# Fitting a minibinder to a bacterial SCP domain

A glutamate on one helix of the target, an SCP domain-containing protein from Hyphomicrobiales, met three residues of the starting design, a 91-residue minibinder. Nothing was measured in a laboratory: the structures were predicted, and each effect was judged from the computed interface.

Target sequence: MTPRVDRRFAILLPLALIAGCASPRRRSFSGTPVLRPVDAKAAAAAISSYRRRSGLGAVRPDQILTTAAEQQARAVAAAGDLSHGDFAGRMERLGQDAAWENLALGPTTIAGVIQLWRESPGHDRNLLMRDATRIGIARVDAEAPYWALVLAR

Starting binder sequence: MRREIRAILRAQARAVPGRRFRYRVRRIRRDDDDDDDDDYESRSYGASSAETILAILERAYERAEARARSDDDVIEIGVSPLEGPPYRRRR

Co-folded model of the target and the binder:
Amino acid sequence: MTPRVDRRFAILLPLALIAGCASPRRRSFSGTPVLRPVDAKAAAAAISSYRRRSGLGAVRPDQILTTAAEQQARAVAAAGDLSHGDFAGRMERLGQDAAWENLALGPTTIAGVIQLWRESPGHDRNLLMRDATRIGIARVDAEAPYWALVLAR
Amino acid sequence: MRREIRAILRAQARAVPGRRFRYRVRRIRRDDDDDDDDDYESRSYGASSAETILAILERAYERAEARARSDDDVIEIGVSPLEGPPYRRRR
């Protein structure tokens, strides 16, 4: 007698054979991302101290850039993807002359996220952009903290 | 590896596929003697699949866990993509 195991497995396993459930490409987070307060003065002070070591001017918090950073942090957290999207269009609509953006996922403190960016050559270049004078920074929590920093002239 | 940690590493791996990226691993001490968080590992990688990135992050986490002095130490991994476009207004 030949066992009919293949039919029963096929019927009993449709959900068990969803190969993508454990894949890192498939997102399992289903909650609502939560905007978390960020001490913008502390972030600006830390970035300014770092810039001063390279002979650069300080940066200060800017409310327009903070709102932009909050919107971007929400967008990347909702998507689960650290994409800049249409950064140029966003800055143009906000009337900015020059701007730069850093993104990150994981760090839980201002010091931690700044250090990650300092160790990343492109992000470090943005922190040290000579003509930057203002910043906005935001954190939105989903699986982990999503961060957005916007610097501008 | 704890279930919540794996979920974070999966989210990080999914957030940067196909792009050059950097990770940074640090150990956060809970003891009261003010040792700093200077036990760090930070590396950059070329564009990779999410599966490859997850393997890289899991190995970095395991290396940091093996060096932990206390079960109270917290291991943190951050990731960032390496490239982003600048913006300058045209005149």

That glutamate, target E119, faced binder R22, R24 and S42. The binder's first helix reached target L82, L105 and A144, its third strand ran along target L105, and its tail laid Y87 against target F87 and M91. Each mutant was made from the current lead and compared with it.

## 1. V16F

With V16F, the modelled interface deteriorated sharply. The valine, in the binder's first helix, had only grazed target L82, whereas the phenylalanine packed against it. However, binder R26 lost its hydrogen bond to target T109, and binder L82 left target S120. The ring may have gained its contact at the expense of the wider fit.

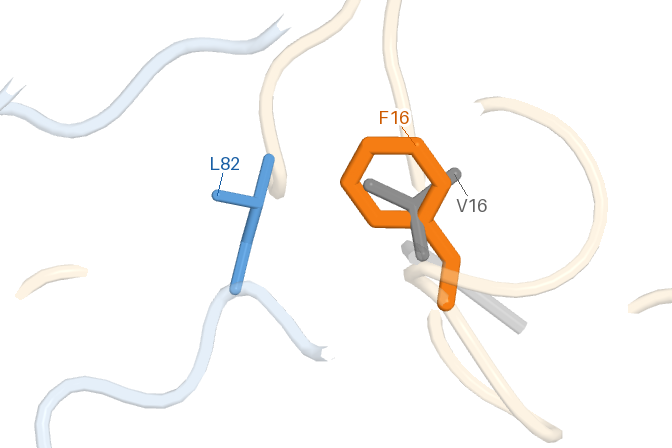
Binder V16F beside target L82, with the old side chain in gray, the new one in orange and target residues in blue. In every panel, a dashed line is a polar contact in that particular model; the text goes by what most predictions agree on, which may be fewer bonds.

## 2. R10Q

R10Q was predicted to bind much more weakly. This first-helix arginine had brushed target A22, S23 and P24, but the glutamine made no lasting contact. The binder shifted, separating its I8 from target A144 and breaking the hydrogen bond from its Q12 to the target L105 backbone. The arginine's faint contacts do not readily explain so large an effect.

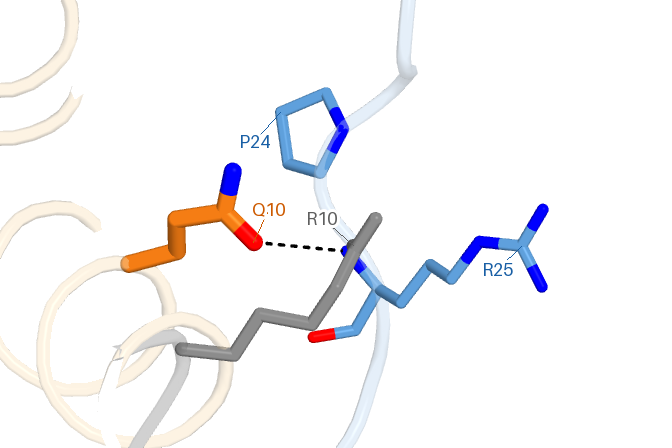
R10Q near target P24 and R25, with the old binder laid onto the new pose.

## 3. R24Y

The R24Y mutant scored far below the current lead. From the binder's first strand, the arginine had lain against target Q115 and L116 and formed a salt bridge with E119. The tyrosine packed on target L116 and E119 and hydrogen-bonded to the L116 backbone, but the binder moved and its Q12 lost hold of target L105. A broad, rigid ring may have fitted this helix surface poorly.

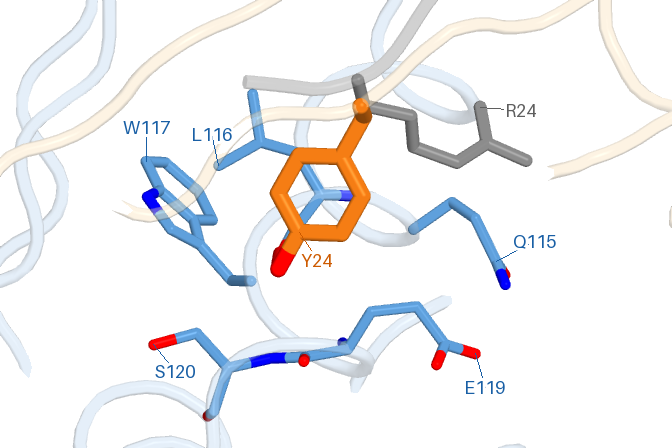
R24Y with target Q115, L116, W117, E119 and S120.

## 4. Q12W

Q12W made the modelled interaction much weaker. The glutamine, in the first helix, had both packed on target L105 and hydrogen-bonded to its backbone. Tryptophan touched target I11, L105, G106 and A144 but did not keep that bond, and the pose changed. Extra nonpolar surface was apparently a poor exchange for a well-placed amide.

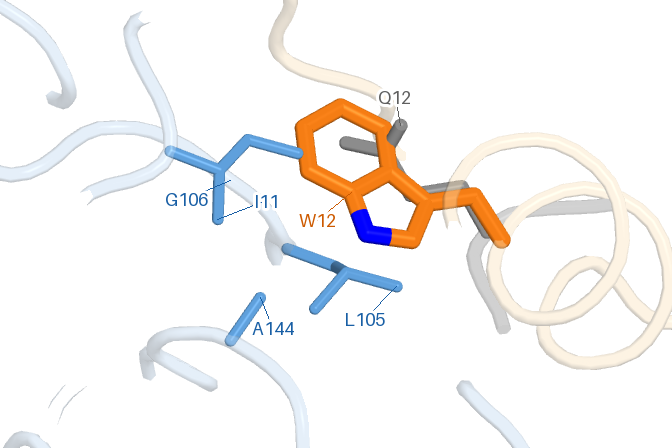
Q12W among target I11, L105, G106 and A144.

## 5. R20E

The modelled interface improved with R20E. Neither residue at this binder loop position made steady contact with the target. Elsewhere, binder P81 gained packing on target H123, and binder L82 formed a backbone hydrogen bond with target G122. The charge reversal may have acted indirectly, though the contacts do not show how. This mutant became the current lead.

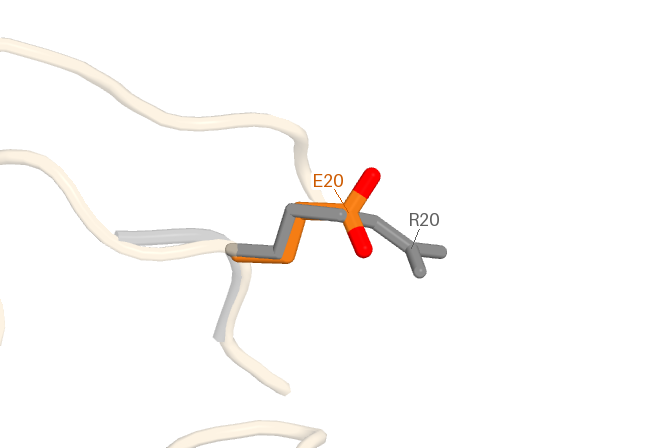
R20E, with no target residue close enough to be drawn.

## 6. I8T + L54F + Y87K + R91K

This mutant scored far below the current lead, and the prediction could not place it reliably on the target. Previously, binder I8 had packed on target A144 and binder L54 on target P24, while binder R91 had no lasting partner. Binder Y87 had nestled among target F87, A88, M91, E92 and residues up to A99. Replacing its ring with a charged chain is a plausible cause, but no substitution was tested alone.

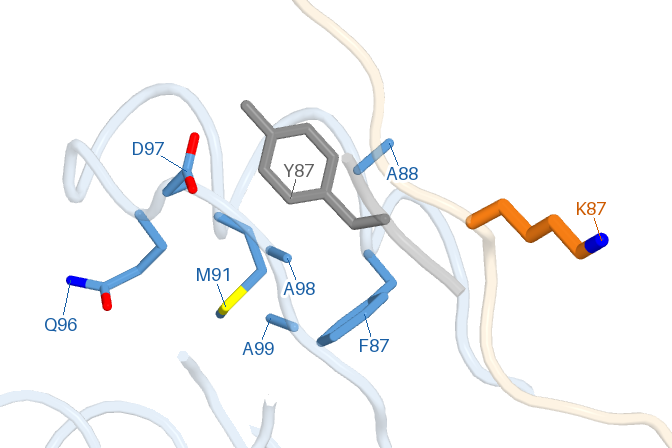
Y87K near target F87, M91 and A99, with the mutant laid onto the earlier design's pose.

## 7. I8R

Predicted binding was much weaker for I8R. Like the isoleucine, the arginine packed on target A144, but farther along the helix binder R10 lost target A22, and binder R14 lost target P24 and R25. A long, charged side chain against a small nonpolar residue may have unsettled the helix.

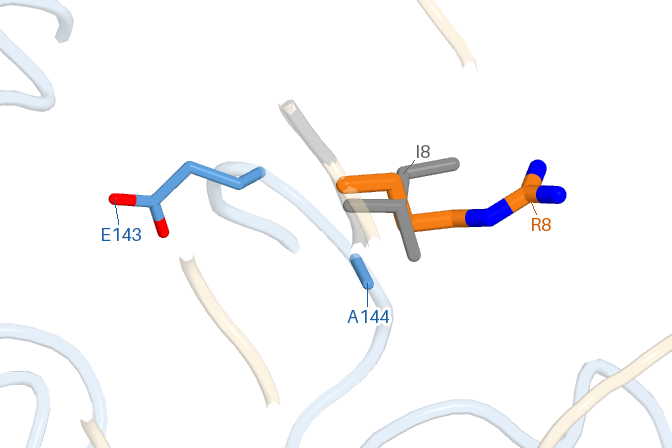
I8R beside target E143 and A144.

## 8. P17R + R19Q + R24L + E58V

Together, these substitutions made the modelled interaction stronger. Binder positions 17 and 58 had no steady target contact before or after. In the loop, R19Q exchanged a salt bridge with target D81 for a hydrogen bond to the target L82 backbone. R24L kept the packing on target Q115 and L116 and gave up the salt bridge with E119, which binder R22 took over. Binder R26 also gained a hydrogen bond to target Q115.

Leucine plausibly supplied the nonpolar contact of the arginine's stem without tyrosine's breadth, although the gain cannot be assigned to one substitution. All four were carried forward with R20E in the current lead.

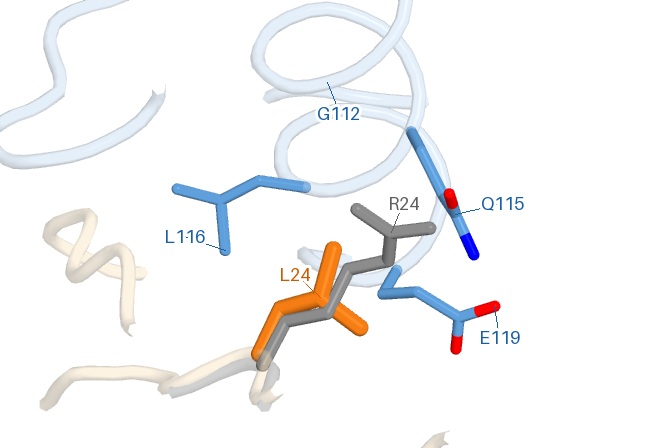
R24L with target G112, Q115, L116 and E119.

## 9. R14Y

R14Y left the modelled interface about as good as before. The first-helix arginine had packed on target R27, and the tyrosine spread across target R25, R26, R27 and G80. Binder R26, meanwhile, lost its bond to target Q115. Neither the broader contact nor the removal of a positive charge beside these arginines brought a net gain, and the substitution was not kept.

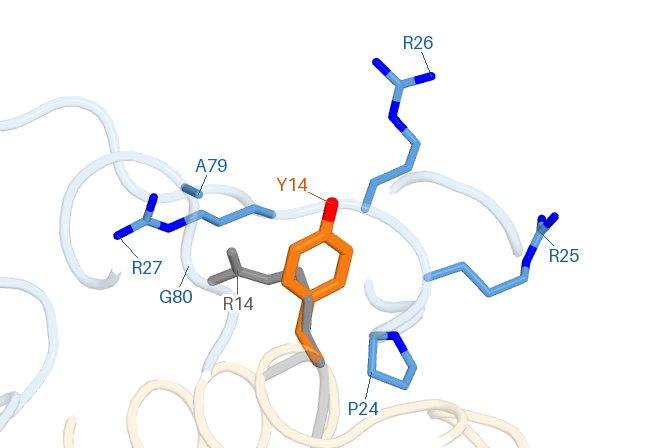
R14Y near target R25, R26, R27 and G80, with the old binder laid onto the new pose.

## 10. A11N + E76R + P81V + R88M

The modelled interface deteriorated greatly in this mutant. A11N added a hydrogen bond to target S28, but E76R removed packing on target P107 and both hydrogen bonds to T108. P81V kept contact with target L82 while losing the packing on L103 and H123. R88M still touched target A98 but could not form the salt bridge with D131. The two third-strand substitutions, at 76 and 81, looked costly, though their effects were not separated from the others.

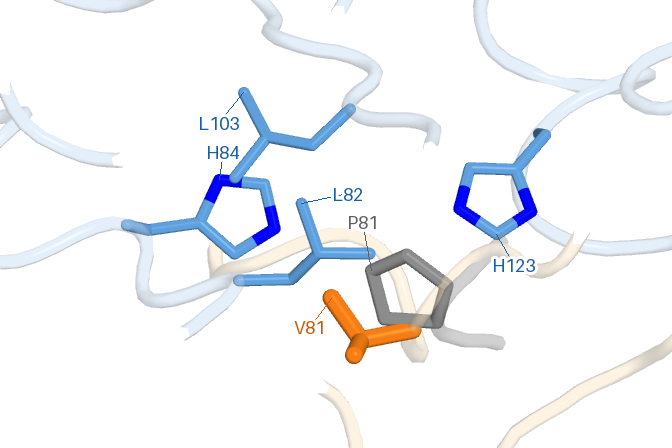
P81V with target L82, H84, L103 and H123.

## 11. L24A + I77G + L82F + R88L

This combination was predicted to bind far more weakly. Alanine at binder position 24 no longer reached target Q115 and L116, and glycine at 77 lost light contacts with target L105, G106 and P107. With L82F, the backbone bond to target G122 disappeared, while R88L traded the salt bridge with target D131 for packing on M91. The binder shifted, and its R22 left target E119. Lost packing and a strand loosened by glycine could both have contributed.

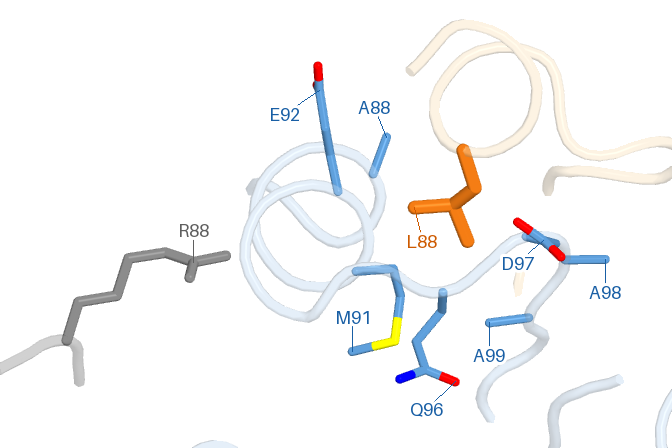
R88L near target M91, D97 and A98, with the old binder laid onto the new pose.

## 12. D32G

D32G scored about level with the current lead. Neither residue, in the binder's acidic loop, held any contact with the target. Binder A50 and E51 gained packing on target P24, and binder R26 lost its bond to target Q115, with no evident net effect. The substitution was not retained.

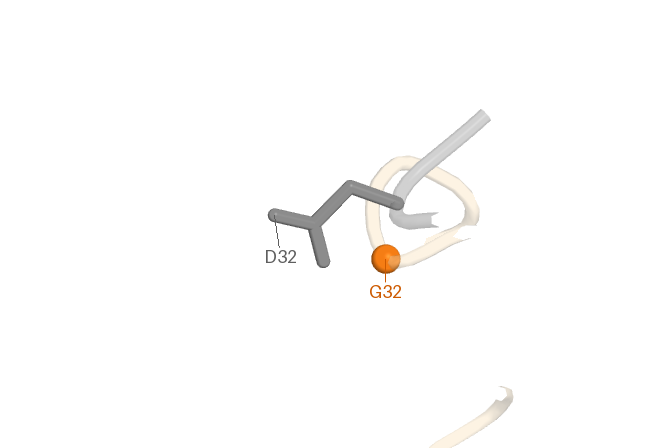
D32G, with the old binder laid onto the new pose and no target residue close enough to be drawn.

## 13. Y40D + Y45V + G46S + E83D

The modelled interaction was essentially unchanged in strength. On the binder's second strand, Y40D replaced glancing contacts with target Q115 and E119 by a hydrogen bond to Q115. Positions 45 and 46 still had no steady partner. E83D kept a backbone hydrogen bond with target H84 but lost the one with H123. Gains and losses may have offset each other, and the current lead stood.

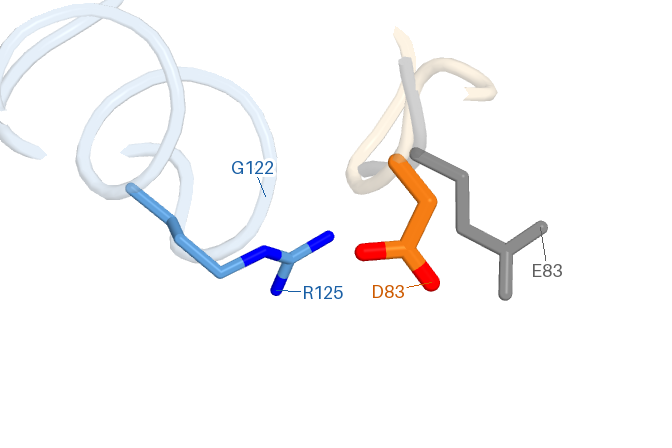
E83D near target G122 and R125.

## 14. D39V

Predicted binding stayed much the same with D39V. The loop aspartate had made no lasting contact, whereas the valine packed on target Q115. Binder R22 lost its salt bridge with target E119, and binder P81 and L82 lost backbone bonds to target S120 and G122. The added packing may only have compensated for these losses, and the valine was not kept.

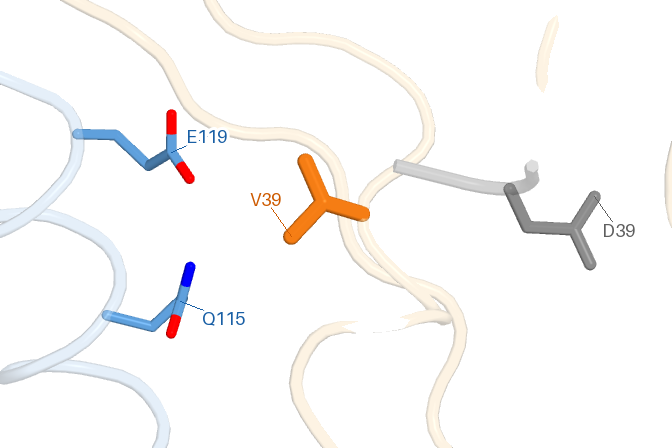
D39V beside target Q115 and E119, with the old binder laid onto the new pose.

## 15. R14E + Q19M + Y40N + R88H

This mutant scored close to the current lead. R14E moved its packing from target R27 to R25 without forming a salt bridge. Q19M packed on target L82 instead of bonding to its backbone, and Y40N only brushed target Q115. R88H lost the salt bridge with target D131 but also removed a like-charge approach to target R153. That salt bridge therefore appeared dispensable, at least in this combination. None of these substitutions was carried forward.

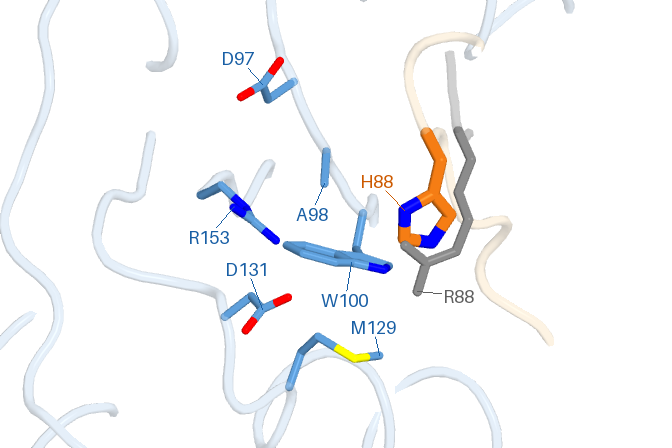
R88H with target D97, A98, W100, D131 and R153.

## What the predictions favor

The best design was the mutant from section 8, carrying P17R + R19Q + R20E + R24L + E58V. It scored above the starting design, and its interface was predicted with confidence.

Final binder sequence: MRREIRAILRAQARAVRGQEFRYLVRRIRRDDDDDDDDDYESRSYGASSAETILAILVRAYERAEARARSDDDVIEIGVSPLEGPPYRRRR

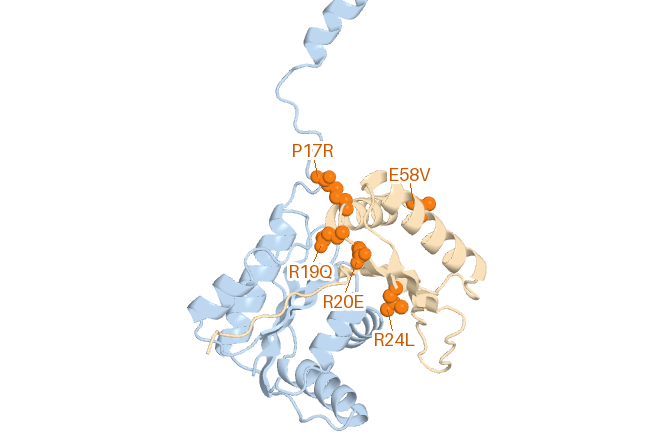
The final complex, with the target in pale blue, the binder in pale orange and side chains that differ from the start as orange spheres.

In the binder's first helix, the predictions favored isoleucine at 8 against target A144, arginine at 10, glutamine at 12 bonded to the target L105 backbone, and valine at 16. Larger side chains at 8, 12 and 16 scored much lower, even when they added contacts. Across the target helix bearing Q115, L116 and E119, the favored arrangement was a medium-sized aliphatic residue at binder 24, rather than tyrosine, with binder R22 supplying the positive charge. Glutamate was preferred to arginine at binder 20, for reasons the contacts left unclear.

Binder V79 paired its backbone with target L105. Nearby, the predictions supported keeping an acidic hydrogen-bond acceptor at binder 76 for target T108, proline at 81 against target L103 and H123, and an aromatic ring at 87 beside target F87 and M91, although these three were only changed in groups. Binder positions 14, 32 and 39 tolerated substitution. Overall, the predictions favored preserving a close fit and hydrogen bonds to the target backbone over adding bulk.